The target is a PemK/MazF family toxin from a type II toxin-antitoxin system: MAEFVGGDVVVVPFPFTDLQSSKRRPAVVLATFARVDLLICQITSRSESHPTAVTIGMDDFIRGGIDRPSVALPHRLVTVHEAVILRSAGTLTPSKLAELVERVCAVIRAGGDA

The starting binder is a nanobody: EVQLVESGGGLVQTGDSLRLSCAASGSILDGNSAAWFRQAPGKQRELVARVYTDGSTKYADFAKVRFTISRDTAKQTVYLQMSSLRPEDTAVYYCAVSEDGFWYWGQGTQVTVSS

Structure prediction before any mutation:
Amino acid sequence: MAEFVGGDVVVVPFPFTDLQSSKRRPAVVLATFARVDLLICQITSRSESHPTAVTIGMDDFIRGGIDRPSVALPHRLVTVHEAVILRSAGTLTPSKLAELVERVCAVIRAGGDA
Amino acid sequence: EVQLVESGGGLVQTGDSLRLSCAASGSILDGNSAAWFRQAPGKQRELVARVYTDGSTKYADFAKVRFTISRDTAKQTVYLQMSSLRPEDTAVYYCAVSEDGFWYWGQGTQVTVSS
């Protein structure tokens, strides 16, 4: 059974290959593959001036929630094994997930942020 | 596993005071801020008050005068003192603790303020 689905917000180690790291980063699951591989999109609370960033706020969660304004970075994508996930932190609304997915697709089609 | 258990809710009359308590599991308040949120029927959950580990606080505008958040780290407990209650304060009140930038939620306690 797949444990995570698109729209789930998870916490991963950073670097995500170092399970002993004390650094943790949030990410949105965009897609699941073969029930164990997750395509994830990084979230940051830092005020990064990036033209493609998608805002993530408390109102964008149907379960859980984030304690400060944050952005998802559509260009910061990685595929990880579900075993890397440290915990689930919530689930985005379908409308926010759709907005993020469309932004990721747009960045890919354009070949960048221009 | 984080567990938060609210208590102290109930039915009160306009003008009454009420104190909500939240017992937090383990030592989660040692390094994390805590908050009270509320959700009235048909409304989005909204921040009432937040208290940080250094004791500083943040209040929603509607709560600044009438409500006081406090914490007792030794008892791992968070409090919300509510005074001069009004019918519009009727809501489910949720205790919350922020860890790693994400809220853990209690089950909520109902507060109902009658005319």

Numbering runs sequentially along each chain, with no antibody scheme applied. The target site includes a nonpolar patch (Val9, Val11, Pro26, Ile66, Ala89), the basic residues Arg24 and Arg87, Met58 on a helix, and a loop from Gly64 to Arg68. The nanobody meets it mainly through CDR3. All effects described here come from computed structures evaluated at the interface, not from measurements.

## Variant 1: Ser98Lys

Binder Ser98, in CDR3, rests against target Asp67 and hydrogen bonds to it. With lysine here, the design is predicted to bind far worse, and no reliable pose emerges. Lysine could complement the aspartate's charge, but is probably too long for a spot that serine already fills.

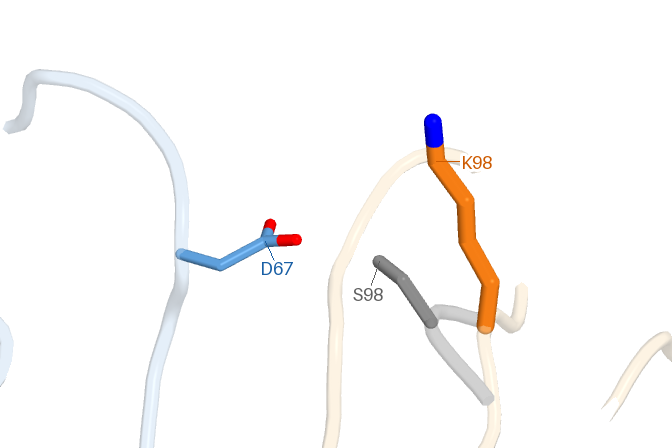
Ser98Lys beside target Asp67, with the old side chain gray, the new one orange and target residues blue. Here and below, any dashes link polar atoms that lie close in one sampled model; the description keeps to bonds found in a majority of the models.

## Variant 2: Thr53Ser and Ser98Asn

Binder Thr53, in CDR2, has no consistent target contact, while Ser98 bonds to target Asp67. The pair ranks far worse, with no dependable placement. Asparagine's extra bulk beside Asp67 is the likelier cause, though the substitutions are not separated.

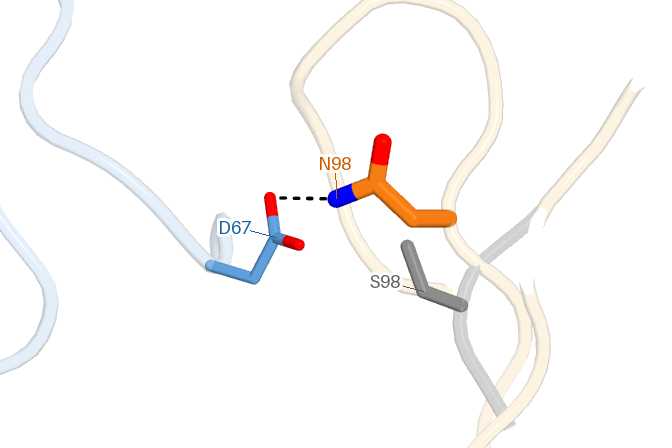
Ser98Asn next to target Asp67.

## Variant 3: Phe102Ser

Phe102, in the binder's CDR3, lies against target Val9, Val11, Pro26, Ile66 and Ala89. Predicted affinity decreases sharply with serine, and the pose becomes uncertain. A small polar side chain presumably leaves this greasy patch uncovered.

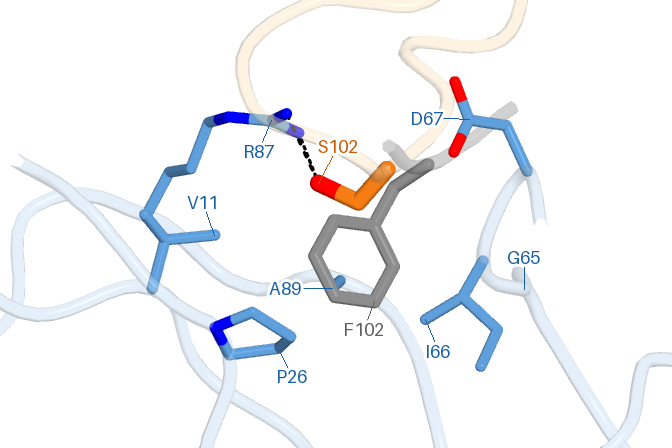
Phe102Ser with target Val11, Pro26, Ile66 and Ala89.

## Variant 4: Phe102Glu

Glutamate now replaces the same ring on the target's nonpolar patch. This is computed to be strongly unfavorable, and no convincing complex forms. Glutamate reaches farther than serine, but burying its charge among hydrocarbons is likely costly.

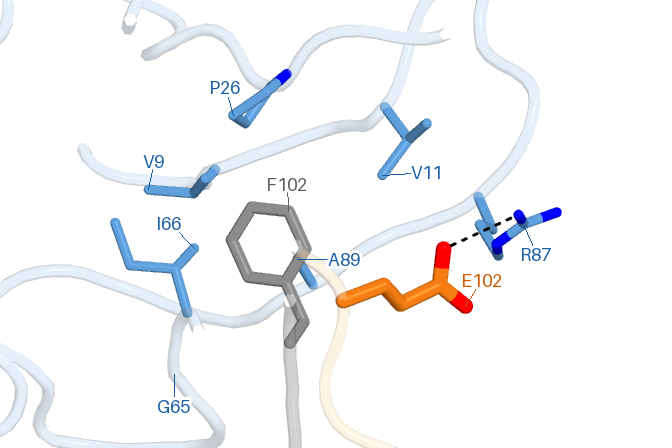
Phe102Glu among target Val9, Val11, Pro26, Ile66 and Ala89.

## Variant 5: Asp30Asn and Phe102Leu

Binder Asp30, in CDR1, makes no lasting target contact, and Phe102 covers the nonpolar patch. This variant is predicted to bind better, and both substitutions carry forward.

Asn30 also has no regular partner. Leu102 retains target Val9, Pro26, Ile66 and Ala89 but gives up Val11, which binder Asp100 now touches, while binder Trp103 gains target Ile66. Leucine may preserve the hydrophobic fit while letting its neighbors settle closer, although a contribution from Asn30 cannot be excluded.

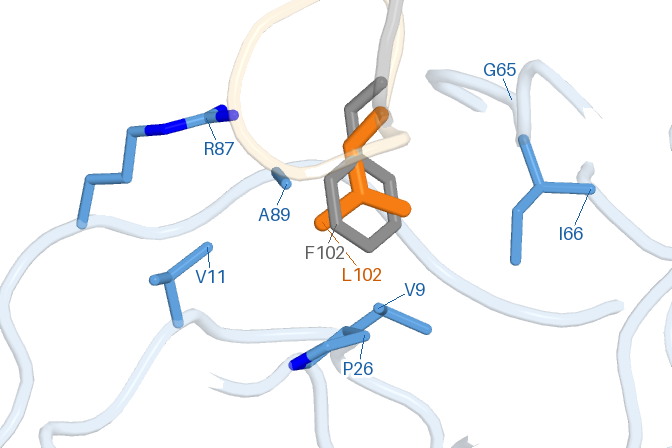
Phe102Leu with target Val9, Val11, Pro26, Ile66 and Ala89.

## Variant 6: Tyr104Asp

Binder Tyr104, in CDR3, leans on target Arg87 and hydrogen bonds to it. Predicted affinity increases with aspartate, which joins the best design so far. Asp104 forms a salt bridge with Arg87, suggesting that an opposite charge serves this arginine better than an aromatic ring does.

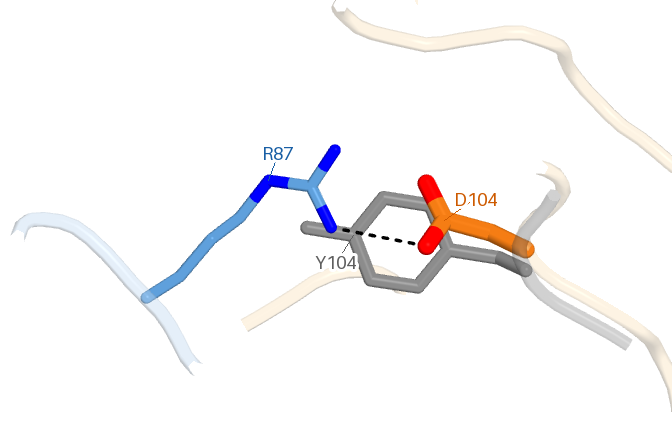
Tyr104Asp beside target Arg87.

## Variant 7: Glu99Asp and Leu102Arg

In the best design so far, CDR3's Glu99 holds target Arg87 through packing, a salt bridge and a backbone hydrogen bond, and Leu102 occupies the nonpolar patch. The variant is a far poorer predicted binder, without a trustworthy pose. A charge on the patch is the likely problem, as with glutamate earlier, but shortening residue 99 may also matter.

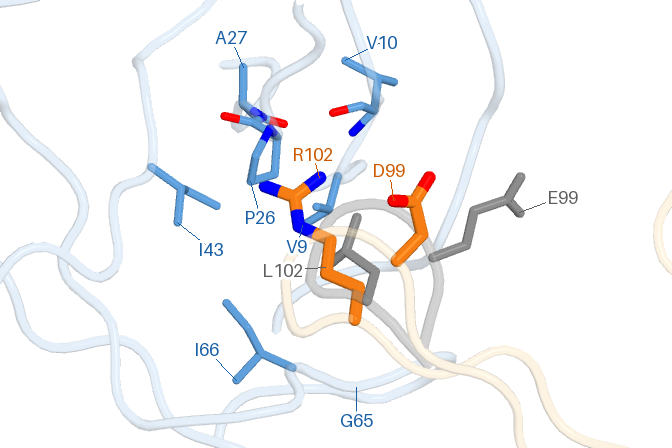
Leu102Arg and Glu99Asp overlaid on the earlier pose, with target Val9, Pro26 and Ile66.

## Variant 8: Ser98Arg and Asp104Asn

Binder Ser98 hydrogen bonds to target Asp67, and binder Asp104 pairs with target Arg87. Replacing both ranks far worse and leaves the docking unresolved. Arginine probably crowds position 98, while neutral asparagine cannot keep the salt bridge. Either could contribute.

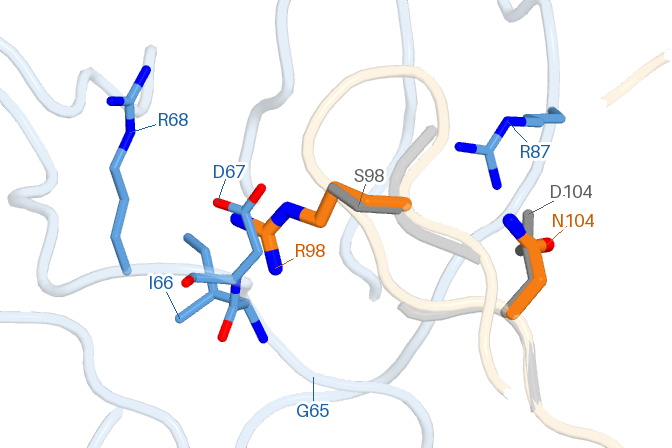
Ser98Arg and Asp104Asn placed on the earlier pose, with target Asp67, Arg68 and Arg87.

## Variant 9: Gly101Ile and Trp103Leu

These CDR3 residues bond backbone to backbone with the target loop, Gly101 to Asp67 and Trp103 to Gly65. Trp103 also lies against target Met58 and the loop, and bonds to Ile66's backbone. The variant is predicted to bind much worse, with no clear pose. Leucine may cover too little of tryptophan's surface, or branched isoleucine may strain the backbone pairing.

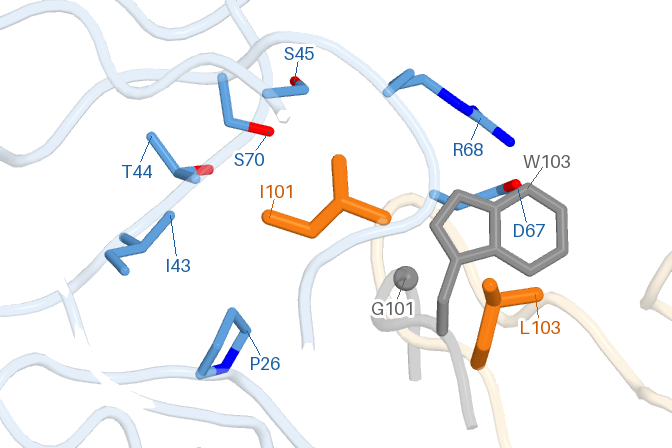
Gly101Ile and Trp103Leu with target Ser45, Asp67, Arg68 and Ser70.

## Variant 10: Gly101Arg and Leu102Trp

Binder Gly101 pairs with the backbone of target Asp67, next to Leu102 on the nonpolar patch. The double substitution is computed to be highly unfavorable, and its placement is unreliable. Tryptophan is hydrophobic, but adjacent large side chains may exceed the available room.

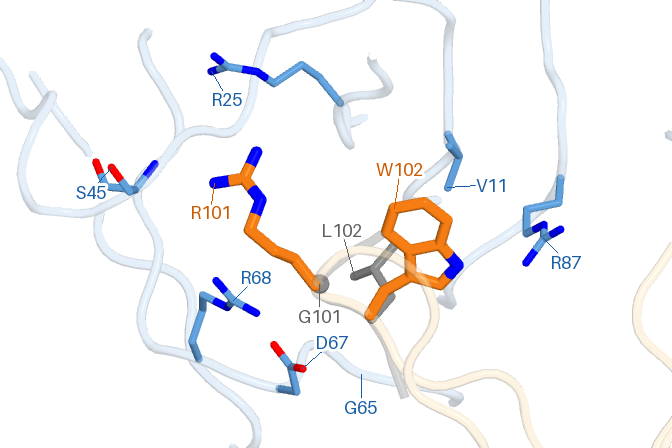
Gly101Arg and Leu102Trp with target Val11, Ser45, Asp67 and Arg68.

## Variant 11: Asp100Trp and Gly101Asn

Binder Asp100, in CDR3, forms salt bridges with target Arg24 and Arg87 and touches Val11, while Gly101 bonds to the target loop. Predicted affinity decreases steeply, and the model finds no assured pose. Losing the acid between the arginines is a plausible cause, though this pair alone cannot establish it.

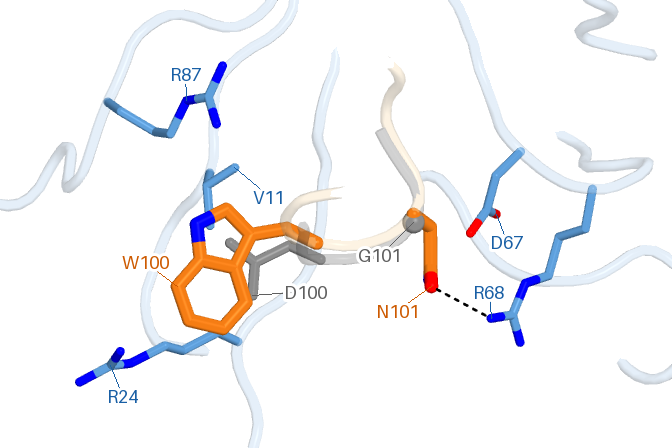
Asp100Trp and Gly101Asn with target Val11, Arg24, Asp67 and Arg87.

## Variant 12: Glu99Arg

This substitution reverses the charge of binder Glu99, a salt-bridge partner of target Arg87. Predicted binding is essentially unchanged, so glutamate stays.

Arg99 keeps the backbone hydrogen bond and packing with Arg87, despite bringing like charges together. Binder Asp104 loses its salt bridge, while Leu102 gains contact with target Phe61. These changes may offset each other, or reach and backbone bonding may matter more than charge at 99.

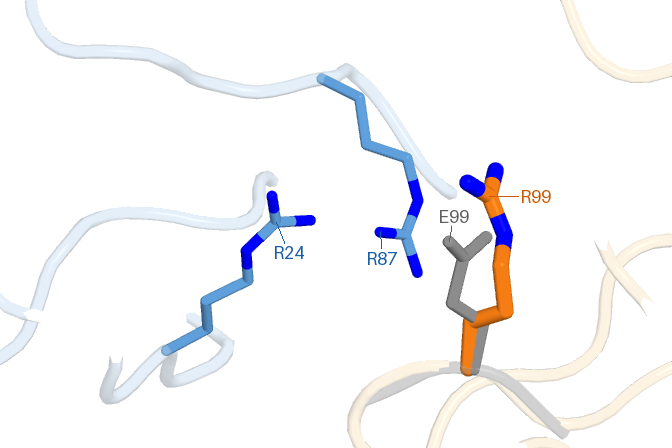
Glu99Arg near target Arg24 and Arg87.

## Variant 13: Gly101Asn

Binder Gly101 contributes only its backbone bond to target Asp67. With asparagine as the sole substitution, the design is a better predicted binder and becomes the best design so far.

Asn101 preserves that bond, nestles against target Ile66 and Arg68, and hydrogen bonds to Ser70 and the backbone of Arg68. Its modest amide apparently reaches polar groups that glycine cannot. This also points to Asp100Trp as the main problem in variant 11.

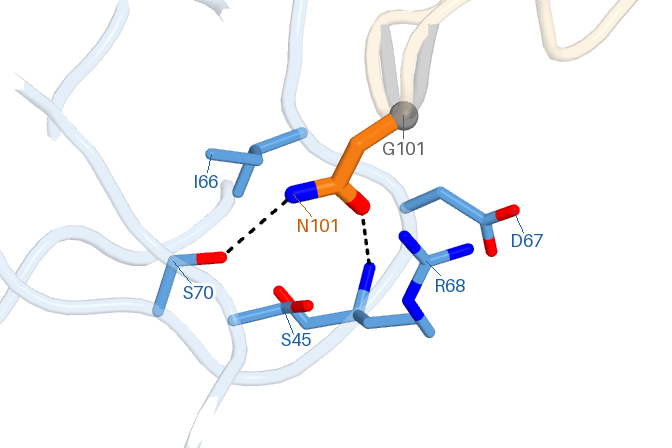
Gly101Asn with target Ile66, Asp67, Arg68 and Ser70.

## Variant 14: Glu99Asp and Asp100Glu

Binder Glu99 engages target Arg87, and Asp100 bridges target Arg24 and Arg87. Swapping the acids ranks far worse, with no credible pose. Net charge is unchanged, so side-chain length probably matters at one or both positions.

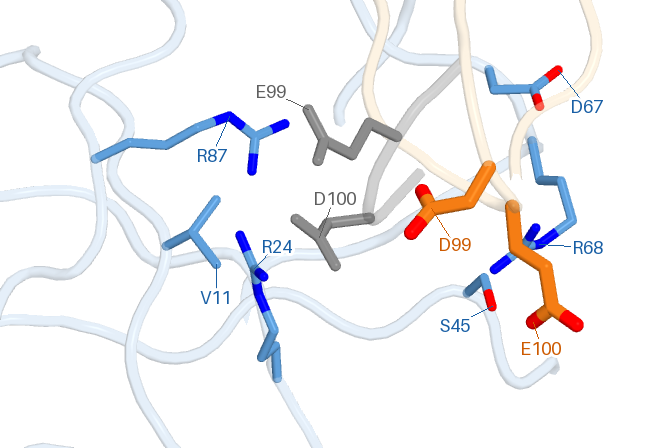
Glu99Asp and Asp100Glu superimposed on the earlier pose, with target Val11, Arg24 and Arg87.

## Variant 15: Ser98Lys

Lysine is now tried in the best design so far, where binder Ser98 still bonds to target Asp67. It is again predicted to bind far worse, and the complex is poorly defined. The nearby substitutions seem to have opened no room for it.

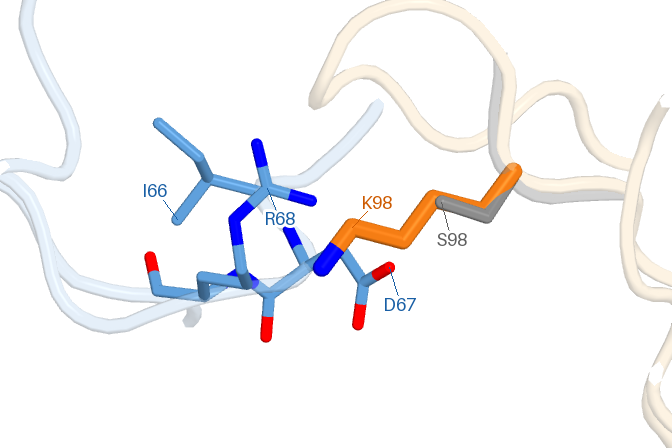
Ser98Lys laid over the earlier pose, with target Ile66, Asp67 and Arg68.

## Variant 16: Asn101Gly and Leu102Pro

Binder Asn101 bonds to the target loop and Ser70, and Leu102 covers the nonpolar patch. The pair is computed to be very unfavorable, with no settled pose. Glycine gives up the amide's contacts, and proline probably distorts CDR3 where its backbone must match the target's.

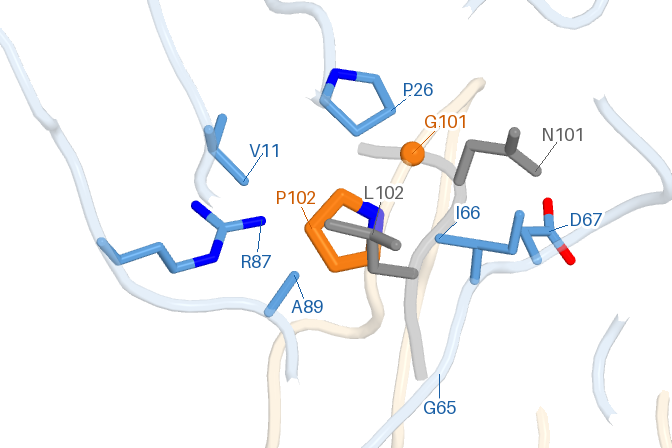
Asn101Gly and Leu102Pro with target Val11, Pro26, Ile66 and Asp67.

## What the predictions favor

The best design overall carries Asp30Asn, Gly101Asn, Phe102Leu and Tyr104Asp: EVQLVESGGGLVQTGDSLRLSCAASGSILNGNSAAWFRQAPGKQRELVARVYTDGSTKYADFAKVRFTISRDTAKQTVYLQMSSLRPEDTAVYYCAVSEDNLWDWGQGTQVTVSS

It is predicted to bind far better than the start, with moderate confidence in the modelled interface.

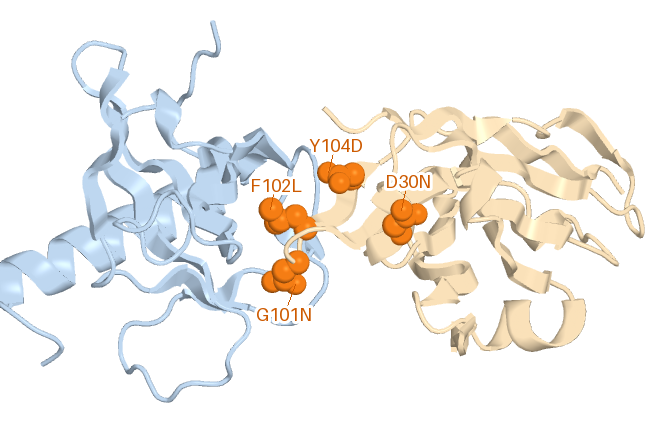
The final complex, with the target pale blue, the binder pale orange and the substituted side chains as orange spheres.

The predictions favor a CDR3 that follows the target loop backbone to backbone. Along it, they prefer small Ser98 against target Asp67, which also pairs with binder Arg50, and Asn101 reaching target Arg68 and Ser70. Binder Trp103 and framework Trp105 cover target Met58, though neither is tested alone.

The nonpolar patch suits a hydrophobic residue at binder position 102, leucine in the best design. Target Arg24 and Arg87 favor aspartate at binder position 100, and Arg87 another at 104, while 99 accepts a long side chain of either charge.

The predictions argue against enlarging 98 or putting polar or charged residues at 102. On the weaker evidence of paired substitutions, they also discourage replacing Asp100, shortening 99, using isoleucine or arginine at 101, placing tryptophan or proline at 102, and shrinking Trp103.